Antibody replacements at the interface with a PTS IIB protein

The target is the ascorbate-specific IIB component of a PTS system from Clostridia: MKIATACGCGLGTCLLLKMTCERALKEMEITNFNVAHGDLGTMINADCDFFVITSDLEKYFDGSGKKYVSVQNVAGTDEMKEKLQTIIEELNL

Our starting binder is an antibody Fv: VH: EVQLVESGGGLVQPGGSLRLSCAASGFDFKYKSFHWVRQAPGKGLEWVAVVYPLDGRTNYADSVKGRFTISADTSKNTAYLQMNSLRAEDTAVYYCSRGIIDLKYAMDYWGQGTLVTVSS VL: DIQMTQSPSSLSASVGDRVTITCRASQDIGNDLAWYQQKPGKAPKLLIYSADNLQSGVPSRFSGSRSGTDFTLTISSLQPEDFATYYCQQIDYRRLTYTFGQGTKVEIK

Predicted structure:
């Protein structure tokens, strides 16, 4: 599965979001994934199955037809696993 | 290492009750599915019940609905099967198994089973 | 509810034979099917998930395929360790249904 992570600003925050996403996937025993990271402007048009974003970006994705989940805490592995399980089931990935 | 260990099987009279336990270790319990699958002597596999600990989703085979209750306790990494109003046809080896999302919840690990005998 | 009809109920074969086991769903289930191997006195072992994906550690002589509601498990060259009972299972985590076929026993000829 191809996942695009995006955050509002700060390259360190975007990388941390990617790292949290990858850690969550590994703990869920998911092995076939690719996670890209970047700022919103770079990632909004990425070719992916779904987006993982910070909650402040929801307004840019709502109504766009893009599939996404959002997190409150970019380092929150448990929150991330819950959100990932929901969207992976929804999309049957 | 992933382990699933069933316990609580035994001999019980018809109409009686029994509680099976499936102790899980070596993986993140909350984000998996857990199943009970039974096999009567000399017969095939019969799926009995599922629980998803994350959100509490459950379902049951028609043959056990209203009599059996599956549950999960994430603090103990354990799934349970409460079996009430037992019948002779419930006699089987009961396996616990887990499903993982990467395999579309196919059952990649199984316990060794616990025998339940319902007889007078 | 979905019925899974597995055939044959048993077969005899020799080492080196190509073995084919079929499973029919009573309605369209997409690729929501798994295959398991069970040896006497042991728990089942996952072989194939999502109709045609080989589980890690399973020999490449095992394969799965789908045509509509008909699913096939193939063993390209039967080995001595492959004499066992094989089960298909419908797995629908959206409807929470997990129905097994009745099994196929593969015996030495």
């Amino acid at each position: 599965m191809k996942i695009a992570t995006a955050c509002g600003c700060g390259l360190g925050t975007c990388l941390l979001l990617k790292m949290t996403c990858e850690r969550a996937l590994k703990e869920m025993e998911i092995t076939n994934f690719n996670v890209a990271h970047g700022d919103l402007g770079t990632m909004i048009n990425a070719d992916c199955d779904f987006f993982v974003i910070t909650s402040d970006l929801e307004k840019y994705f709502d109504g766009s037809g893009k599939k996404y989940v959002s997190v409150q805490n970019v380092a929150g592995t448990d929150e991330m696993k819950e959100k990932l399980q929901t969207i992976i089931e929804e999309l049957n990935l | 290492e992933v382990q699933l260990v069933e316990s609580g099987g035994g001999l019980v009279q018809p109409g009686g009750s029994l509680r099976l336990s499936c102790a899980a270790s070596g993986f993140d319990f909350k984000y998996k599915s857990f199943h009970w699958v039974r096999q009567a002597p000399g017969k095939g596999l019969e799926w009995v019940a599922v629980v998803y600990p994350l959100d509490g989703r459950t379902n049951y085979a028609d043959s056990v609905k209203g009599r059996f209750t599956i549950s999960a306790d994430t603090s103990k990494n354990t799934a349970y099967l409460q079996m009430n109003s037992l019948r002779a046809e419930d006699t089987a080896v009961y396996y616990c198994s887990r499903g993982i999302i990467d395999l579309k919840y196919a059952m990649d690990y199984w316990g060794q089973g616990t025998l339940v005998t319902v007889s007078s | 509810d979905i019925q899974m009809t597995q055939s044959p109920s048993s077969l005899s074969a020799s080492v080196g034979d190509r073995v084919t086991i079929t499973c029919r769903a009573s309605q369209d289930i997409g690729n929501d099917l798994a295959w398991y191997q069970q040896k006497p006195g042991k728990a089942p072992k996952l072989l194939i998930y999502s109709a045609d994906n080989l589980q890690s550690g399973v020999p490449s002589r095992f394969s799965g395929s789908r045509s509509g509601t008909d699913f096939t498990l193939t063993i390209s060259s039967l080995q001595p360790e492959d004499f066992a009972t094989y089960y298909c299972q419908q797995i629908d985590y959206r409807r929470l249904t997990y129905t097994f076929g009745q099994g196929t026993k593969v015996e030495i000829k």

The site takes in two stretches of the target, E27 to T31 and D78 to L93, each running from a helix into a loop. It is rich in acidic side chains, with hydrophobic ones such as I30 and I88 among them. Antibody residues are labelled heavy or light, and unlabelled residues belong to the target. Numbering is sequential along each chain. All the structures here are predicted, and every effect on binding is computed from those models rather than measured. Each variant is built on and compared with the best design so far, the current lead.

We begin with heavy R57->H and light R94->Y. The heavy arginine, in CDR-H2, forms a salt bridge with E89. The light arginine, in CDR-L3, hydrogen-bonds to the backbone of E89 and E90 and rests against N92. The pair is predicted to be severely damaging, and the model cannot place the antibody reliably. Disturbing two positive groups near an acidic helix end is a plausible cause, though we cannot divide the blame.

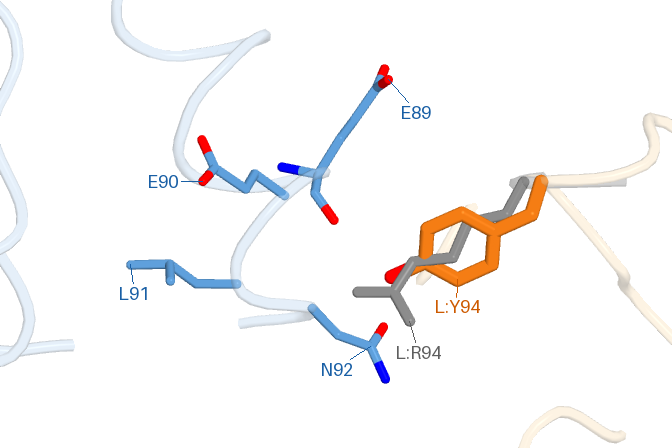
Light R94->Y, overlaid on the earlier pose near E89, E90, L91 and N92, with the old side chain gray, the new one orange and target residues blue. Only one of the repeated predictions is pictured each time, with dashes for its possible hydrogen bonds; the text counts only contacts that most of the models share.

Next comes heavy D102->H in CDR-H3. The aspartate lies against I30 and hydrogen-bonds to both the backbone and side chain of T31. Predicted affinity increases, and this becomes the current lead. Histidine keeps the I30 contact and the bond to the T31 side chain, but loses the backbone bond. The contacts alone do not explain the gain; removing a negative charge near an acidic surface may.

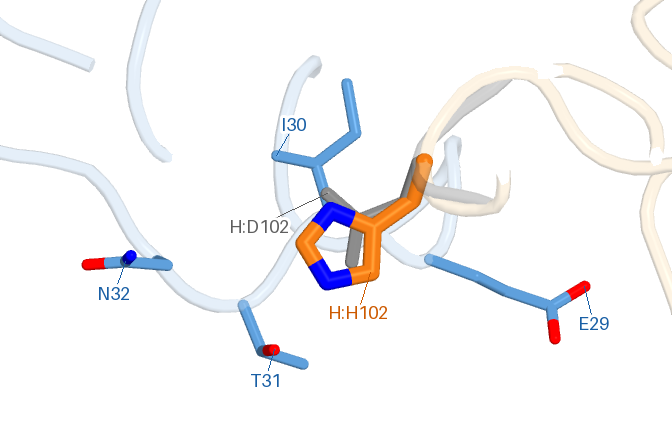
Heavy D102->H beside target E29, I30, T31 and N32.

Light R94->L replaces the arginine that bonds to the backbone of E89 and E90. This variant is predicted to bind more weakly and is set aside. Leucine finds no lasting contact with the target, probably because its side chain has no hydrogen-bond donor to offer the carbonyls at the end of the helix.

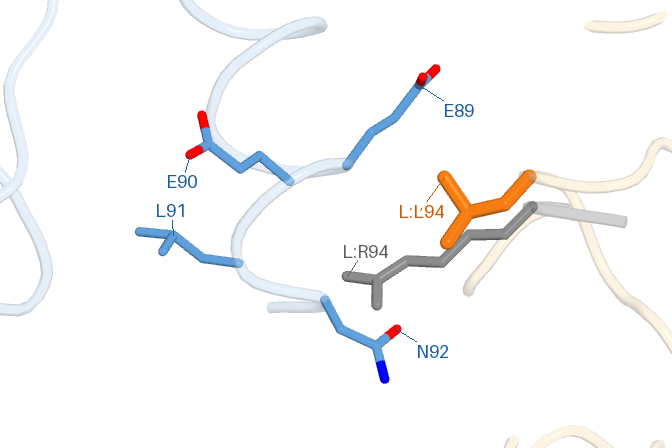
Light R94->L beside target E89, E90, L91 and N92.

In CDR-H1, heavy D28->Y changes an aspartate that forms a salt bridge with K81 but also sits near the like charge of E27. The replacement is predicted to be deleterious, so the aspartate stays. Tyrosine lies against E27 and hydrogen-bonds to it, yet these contacts apparently do not repay the loss of the bridge to K81.

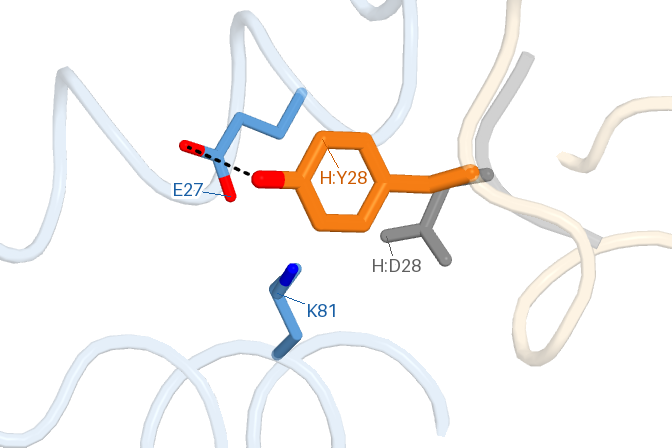
Heavy D28->Y with target E27 and K81.

Now consider heavy Y31->K with light R94->I. The CDR-H1 tyrosine rests on K81, while the arginine holds the backbone of E89 and E90. Predicted affinity decreases sharply, and no dependable binding arrangement emerges. Isoleucine presumably shares the shortcoming of leucine, and lysine would bring a positive charge near K81, but their separate costs are unknown.

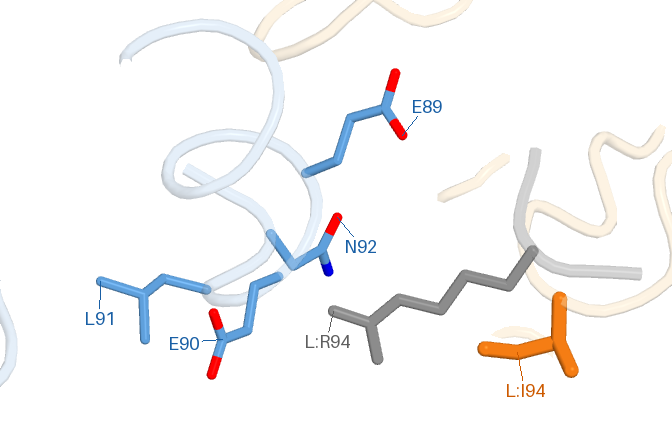
Light R94->I, overlaid on the earlier pose near target E89, E90, L91 and N92.

Another variant combines heavy F27->G with light Y93->N. The CDR-H1 phenylalanine only grazes E29, whereas the CDR-L3 tyrosine lies against E89 and hydrogen-bonds to its backbone and to N92. Together they are expected to reduce affinity greatly. Glycine still grazes E29, but asparagine makes no stable contact, and the easing of a like-charge encounter between heavy D108 and E29 does not compensate. Asparagine may be too short to reach, and glycine may also loosen its own loop.

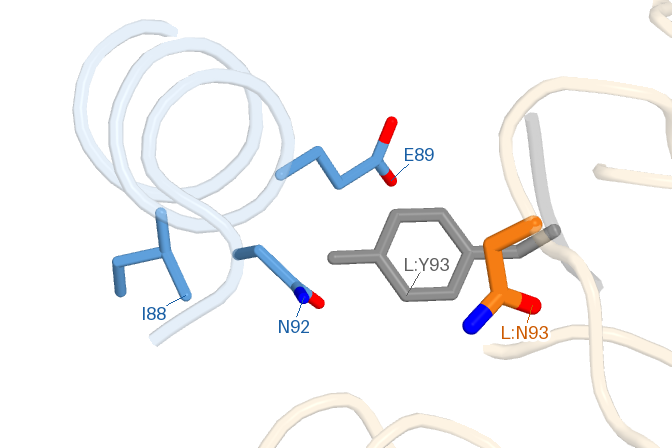
Light Y93->N with target I88, E89 and N92.

We turn to heavy L54->G and heavy I100->H. The leucine, in CDR-H2, contacts E82 and Q85, and the isoleucine, in CDR-H3, just brushes E29. This pair is predicted to be strongly advantageous, and both replacements enter the current lead. Histidine settles against E29 and hydrogen-bonds to its backbone, while glycine makes no persistent contact.

CDR-H1 changes its contacts too. Heavy K30 gains a salt bridge with D78, heavy Y31 gains a hydrogen bond to D78, and heavy D28 presses against K81. The like-charge approaches of heavy D28 to E27 and heavy D108 to E29 disappear. The new backbone bond and the removal of bulk may together let the antibody seat better, but neither replacement can take the credit alone.

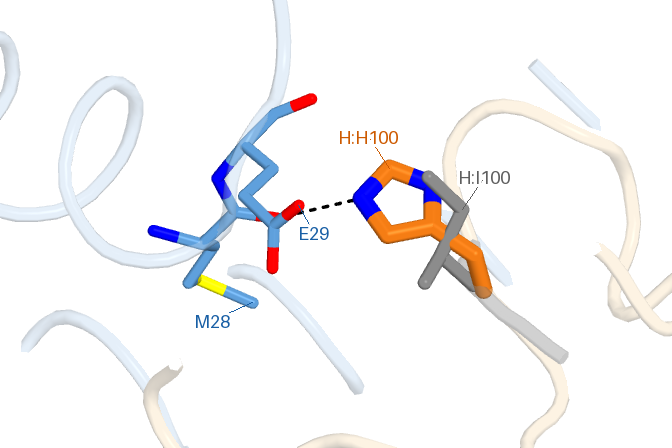
Heavy I100->H beside target M28 and E29.

One position along CDR-H3, heavy I101->L alters a side chain nestled against I30, Q85 and I88. The change is predicted to be neutral, and the current lead stands. Leucine retains Q85 and I88 while giving up I30, which suggests that either aliphatic shape covers this patch adequately.

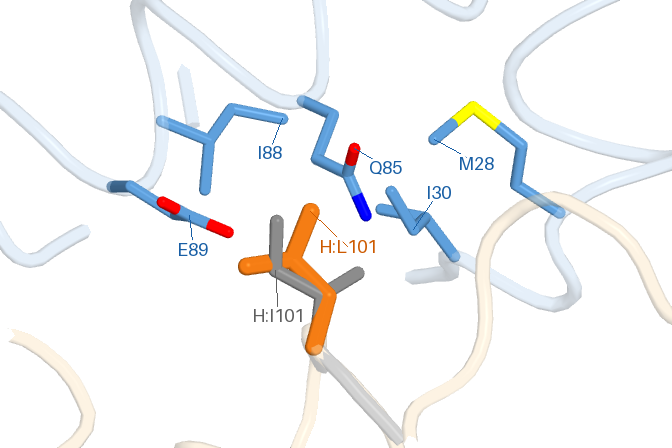
Heavy I101->L among target M28, I30, Q85, I88 and E89.

Back in CDR-H2, heavy Y52->F comes with heavy R57->I. The tyrosine has only glancing contact with Q85 and E89, and the arginine forms its salt bridge with E89. The variant is predicted to bind far more weakly, and its placement on the target is uncertain. Isoleucine cannot pair with a carboxylate, so the salt bridge is a natural suspect, although a hydroxyl has gone as well.

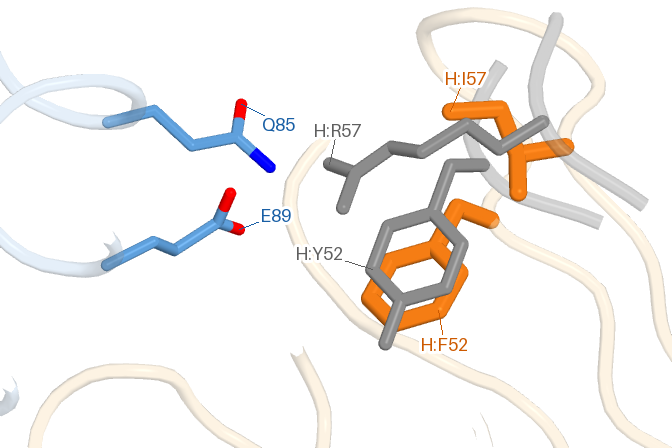
Heavy Y52->F and heavy R57->I with target Q85 and E89.

Heavy Y52->F on its own removes just that hydroxyl at the fringe of Q85 and E89. It is predicted to be tolerated, with no real gain, and is not carried forward. Phenylalanine still skims E89. The hydroxyl thus seems dispensable, which points to heavy R57->I as the main source of the preceding loss.

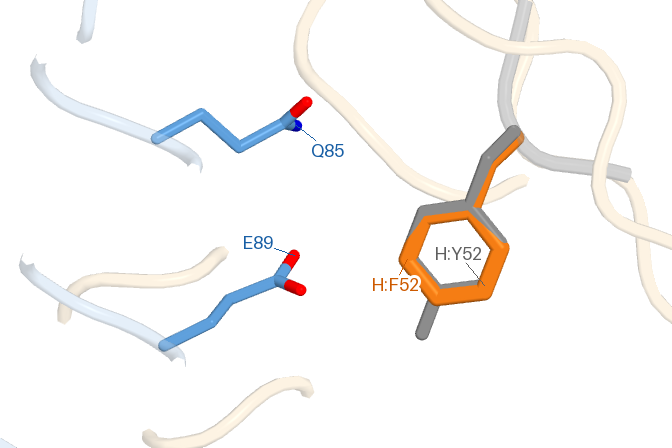
Heavy Y52->F with target Q85 and E89.

Heavy R98->Y and light R94->Y exchange two arginines for aromatic rings. The first, at the base of CDR-H3, forms a salt bridge with E29, and the second bonds to the backbone of E89 and E90. The combination is predicted to be highly deleterious, with no trustworthy model of the complex. Losing positive charge at both stretches of the site is a likely reason, though the heavy replacement is not isolated here.

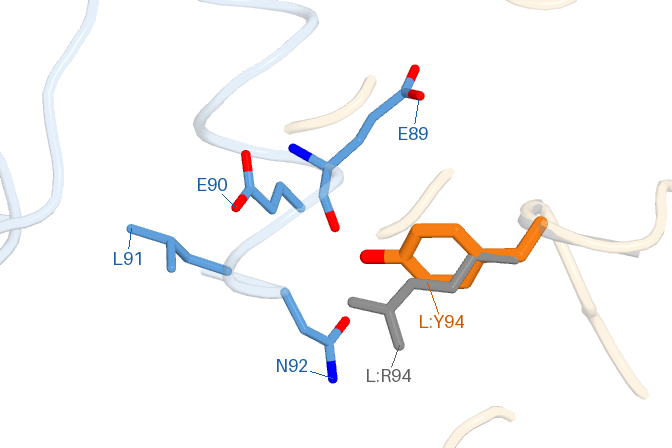
Light R94->Y, superimposed on the earlier pose beside target E89, E90, L91 and N92.

Now heavy G54->S is paired with heavy I101->L. The glycine has no regular partner on the target, and the isoleucine touches I30, Q85 and I88. The pair is predicted to be beneficial, and the current lead takes both. Serine hydrogen-bonds to Q85, and leucine again contacts Q85 and I88. Elsewhere, heavy Y31 reaches M28 and heavy H102 gains a bond to the T31 backbone. Since leucine alone makes little difference, the gain probably comes from serine, either directly or in concert with it.

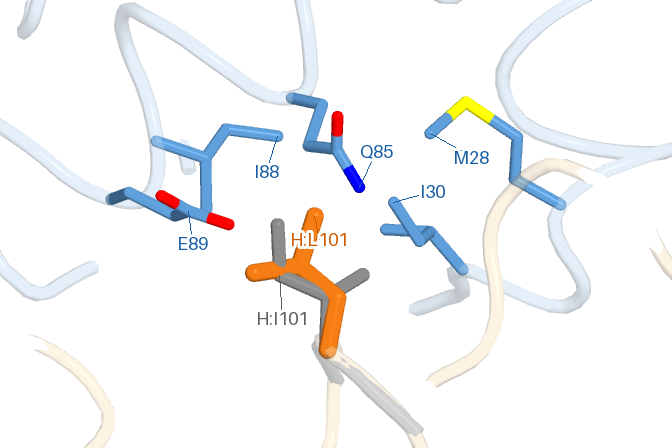
Heavy I101->L with target M28, I30, Q85, I88 and E89.

Heavy D28->Q and heavy K104->I each remove a charge. The aspartate pairs with K81, and the CDR-H3 lysine lies along L93. Predicted affinity decreases steeply. Glutamine makes a backbone hydrogen bond with E29 in place of the salt bridge, isoleucine scarcely reaches N92, and heavy Y31 loses its bond to the D78 backbone. This fits a role for the K81 bridge, although the lost L93 contact may matter too.

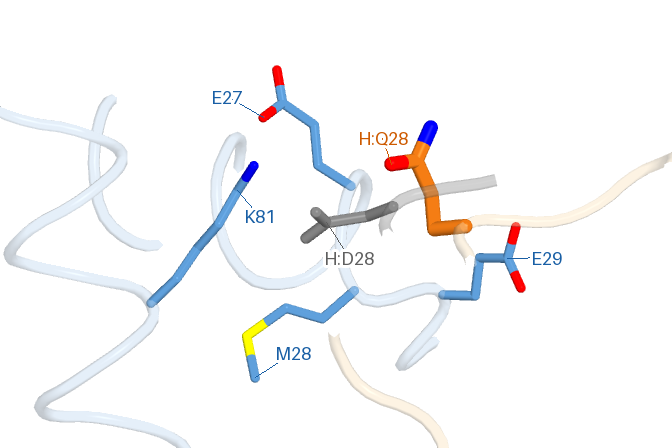
Heavy D28->Q near target E27, M28, E29 and K81.

Heavy H100->N and heavy H102->L revisit the two CDR-H3 histidines. The first rests on E29 and bonds to its backbone; the second touches I30 and T31 and hydrogen-bonds to the latter. Predicted affinity is essentially unchanged, and the histidines stay. Asparagine preserves the E29 backbone bond, the new leucine contacts I30 and N32, and heavy L101 picks up I30. Added packing may offset the lost bonds to T31, so histidine itself does not appear essential at these positions.

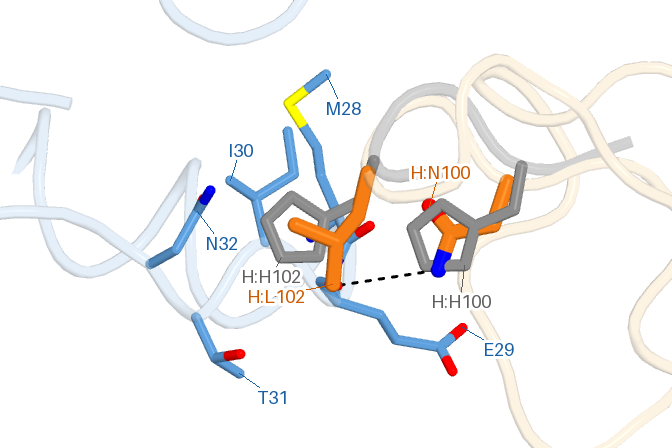
Heavy H100->N and heavy H102->L along target M28 to N32.

Further along the loop, heavy Y105->K replaces a tyrosine that hydrogen-bonds to Q85 and E89 and leans on E89. It is expected to reduce affinity substantially. Lysine does form a salt bridge with E89, but the Q85 bond goes, heavy H102 stops packing against T31, and light Y93 loses its bond to the E89 backbone. The ring seems to support neighboring contacts in a way that a complementary charge cannot.

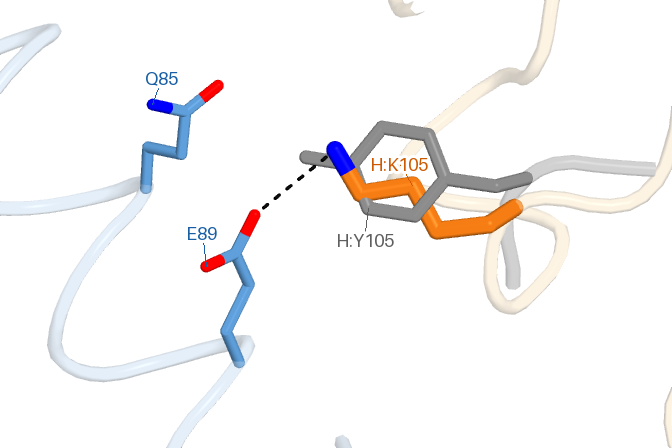
Heavy Y105->K with target Q85 and E89.

Heavy Y52->G with heavy Y105->N changes two tyrosines, one at the edge of E89 and the other bonded to Q85 and E89. This variant is predicted to be very damaging, and the model finds no convincing way to seat it. Asparagine can hydrogen-bond but probably lacks the necessary reach, and removing the other ring may add to the cost.

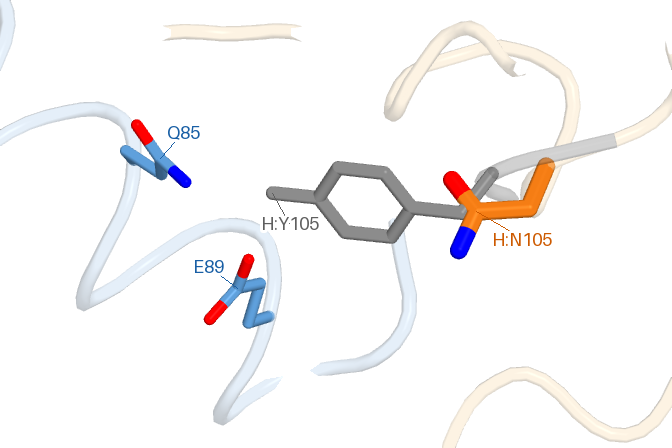
Heavy Y105->N with target Q85 and E89.

Heavy L101->Y puts an aromatic ring where leucine contacts Q85 and I88. The variant is predicted to bind much more weakly. Tyrosine touches I88, E89 and L93 and bonds to the L93 backbone, and other antibody residues gain contacts with M28, N32 and N92. However, heavy Y31 loses M28 and its bond to the D78 backbone, and heavy K104 loses L93. The larger ring probably shifts the interface out of a better fit.

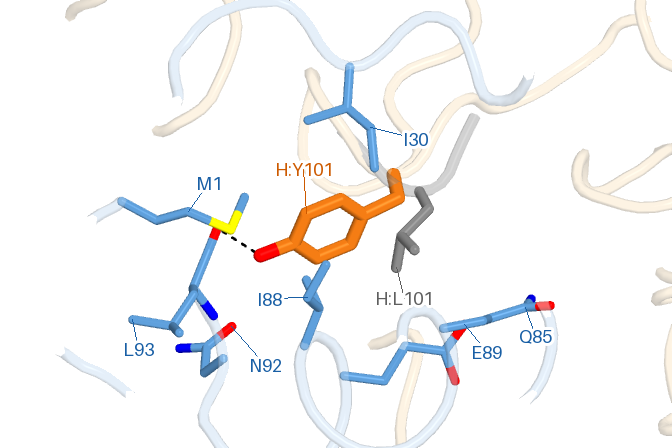
Heavy L101->Y among target I30, Q85, I88, E89, N92 and L93.

The best design overall therefore carries heavy L54->S, heavy I100->H, heavy I101->L and heavy D102->H, with the light chain unchanged. Its interface is modelled with confidence, and it is predicted to bind far more tightly than the starting antibody.

Its sequence is: VH: EVQLVESGGGLVQPGGSLRLSCAASGFDFKYKSFHWVRQAPGKGLEWVAVVYPSDGRTNYADSVKGRFTISADTSKNTAYLQMNSLRAEDTAVYYCSRGHLHLKYAMDYWGQGTLVTVSS VL: DIQMTQSPSSLSASVGDRVTITCRASQDIGNDLAWYQQKPGKAPKLLIYSADNLQSGVPSRFSGSRSGTDFTLTISSLQPEDFATYYCQQIDYRRLTYTFGQGTKVEIK

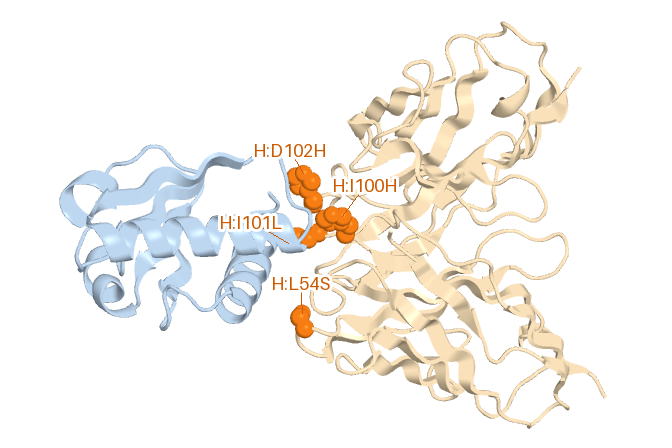
The final complex, with the target pale blue, the antibody pale orange and side chains that differ from the start as orange spheres.

So what does this target want from a binder? The predictions favor complementary charges across the site: heavy R57 facing E89, heavy K32 and heavy R98 facing E29, heavy K30 facing D78, and the acidic heavy D28 facing K81. They also favor arginine at light 94, donating hydrogen bonds to the backbone at the helix end. The evidence is most direct for heavy D28, heavy R57 and light R94.

Tyrosines supply packing and hydrogen bonds together, most clearly heavy Y105 at Q85 and E89, with heavy Y31 and light Y93 supported by their contacts and by paired replacements. In CDR-H3, the models prefer a side chain at heavy 100 that can bond to the E29 backbone, leucine or isoleucine at heavy 101 against I88, and a non-acidic residue at heavy 102 against I30. A small polar residue appears to suit heavy 54, beside Q85.

The predictions argue against trading the charged anchors for hydrophobic or aromatic side chains, enlarging heavy 101 to tyrosine, or giving up an interface tyrosine for lysine simply because the target is acidic. A new contact is favored only when it outweighs those it displaces.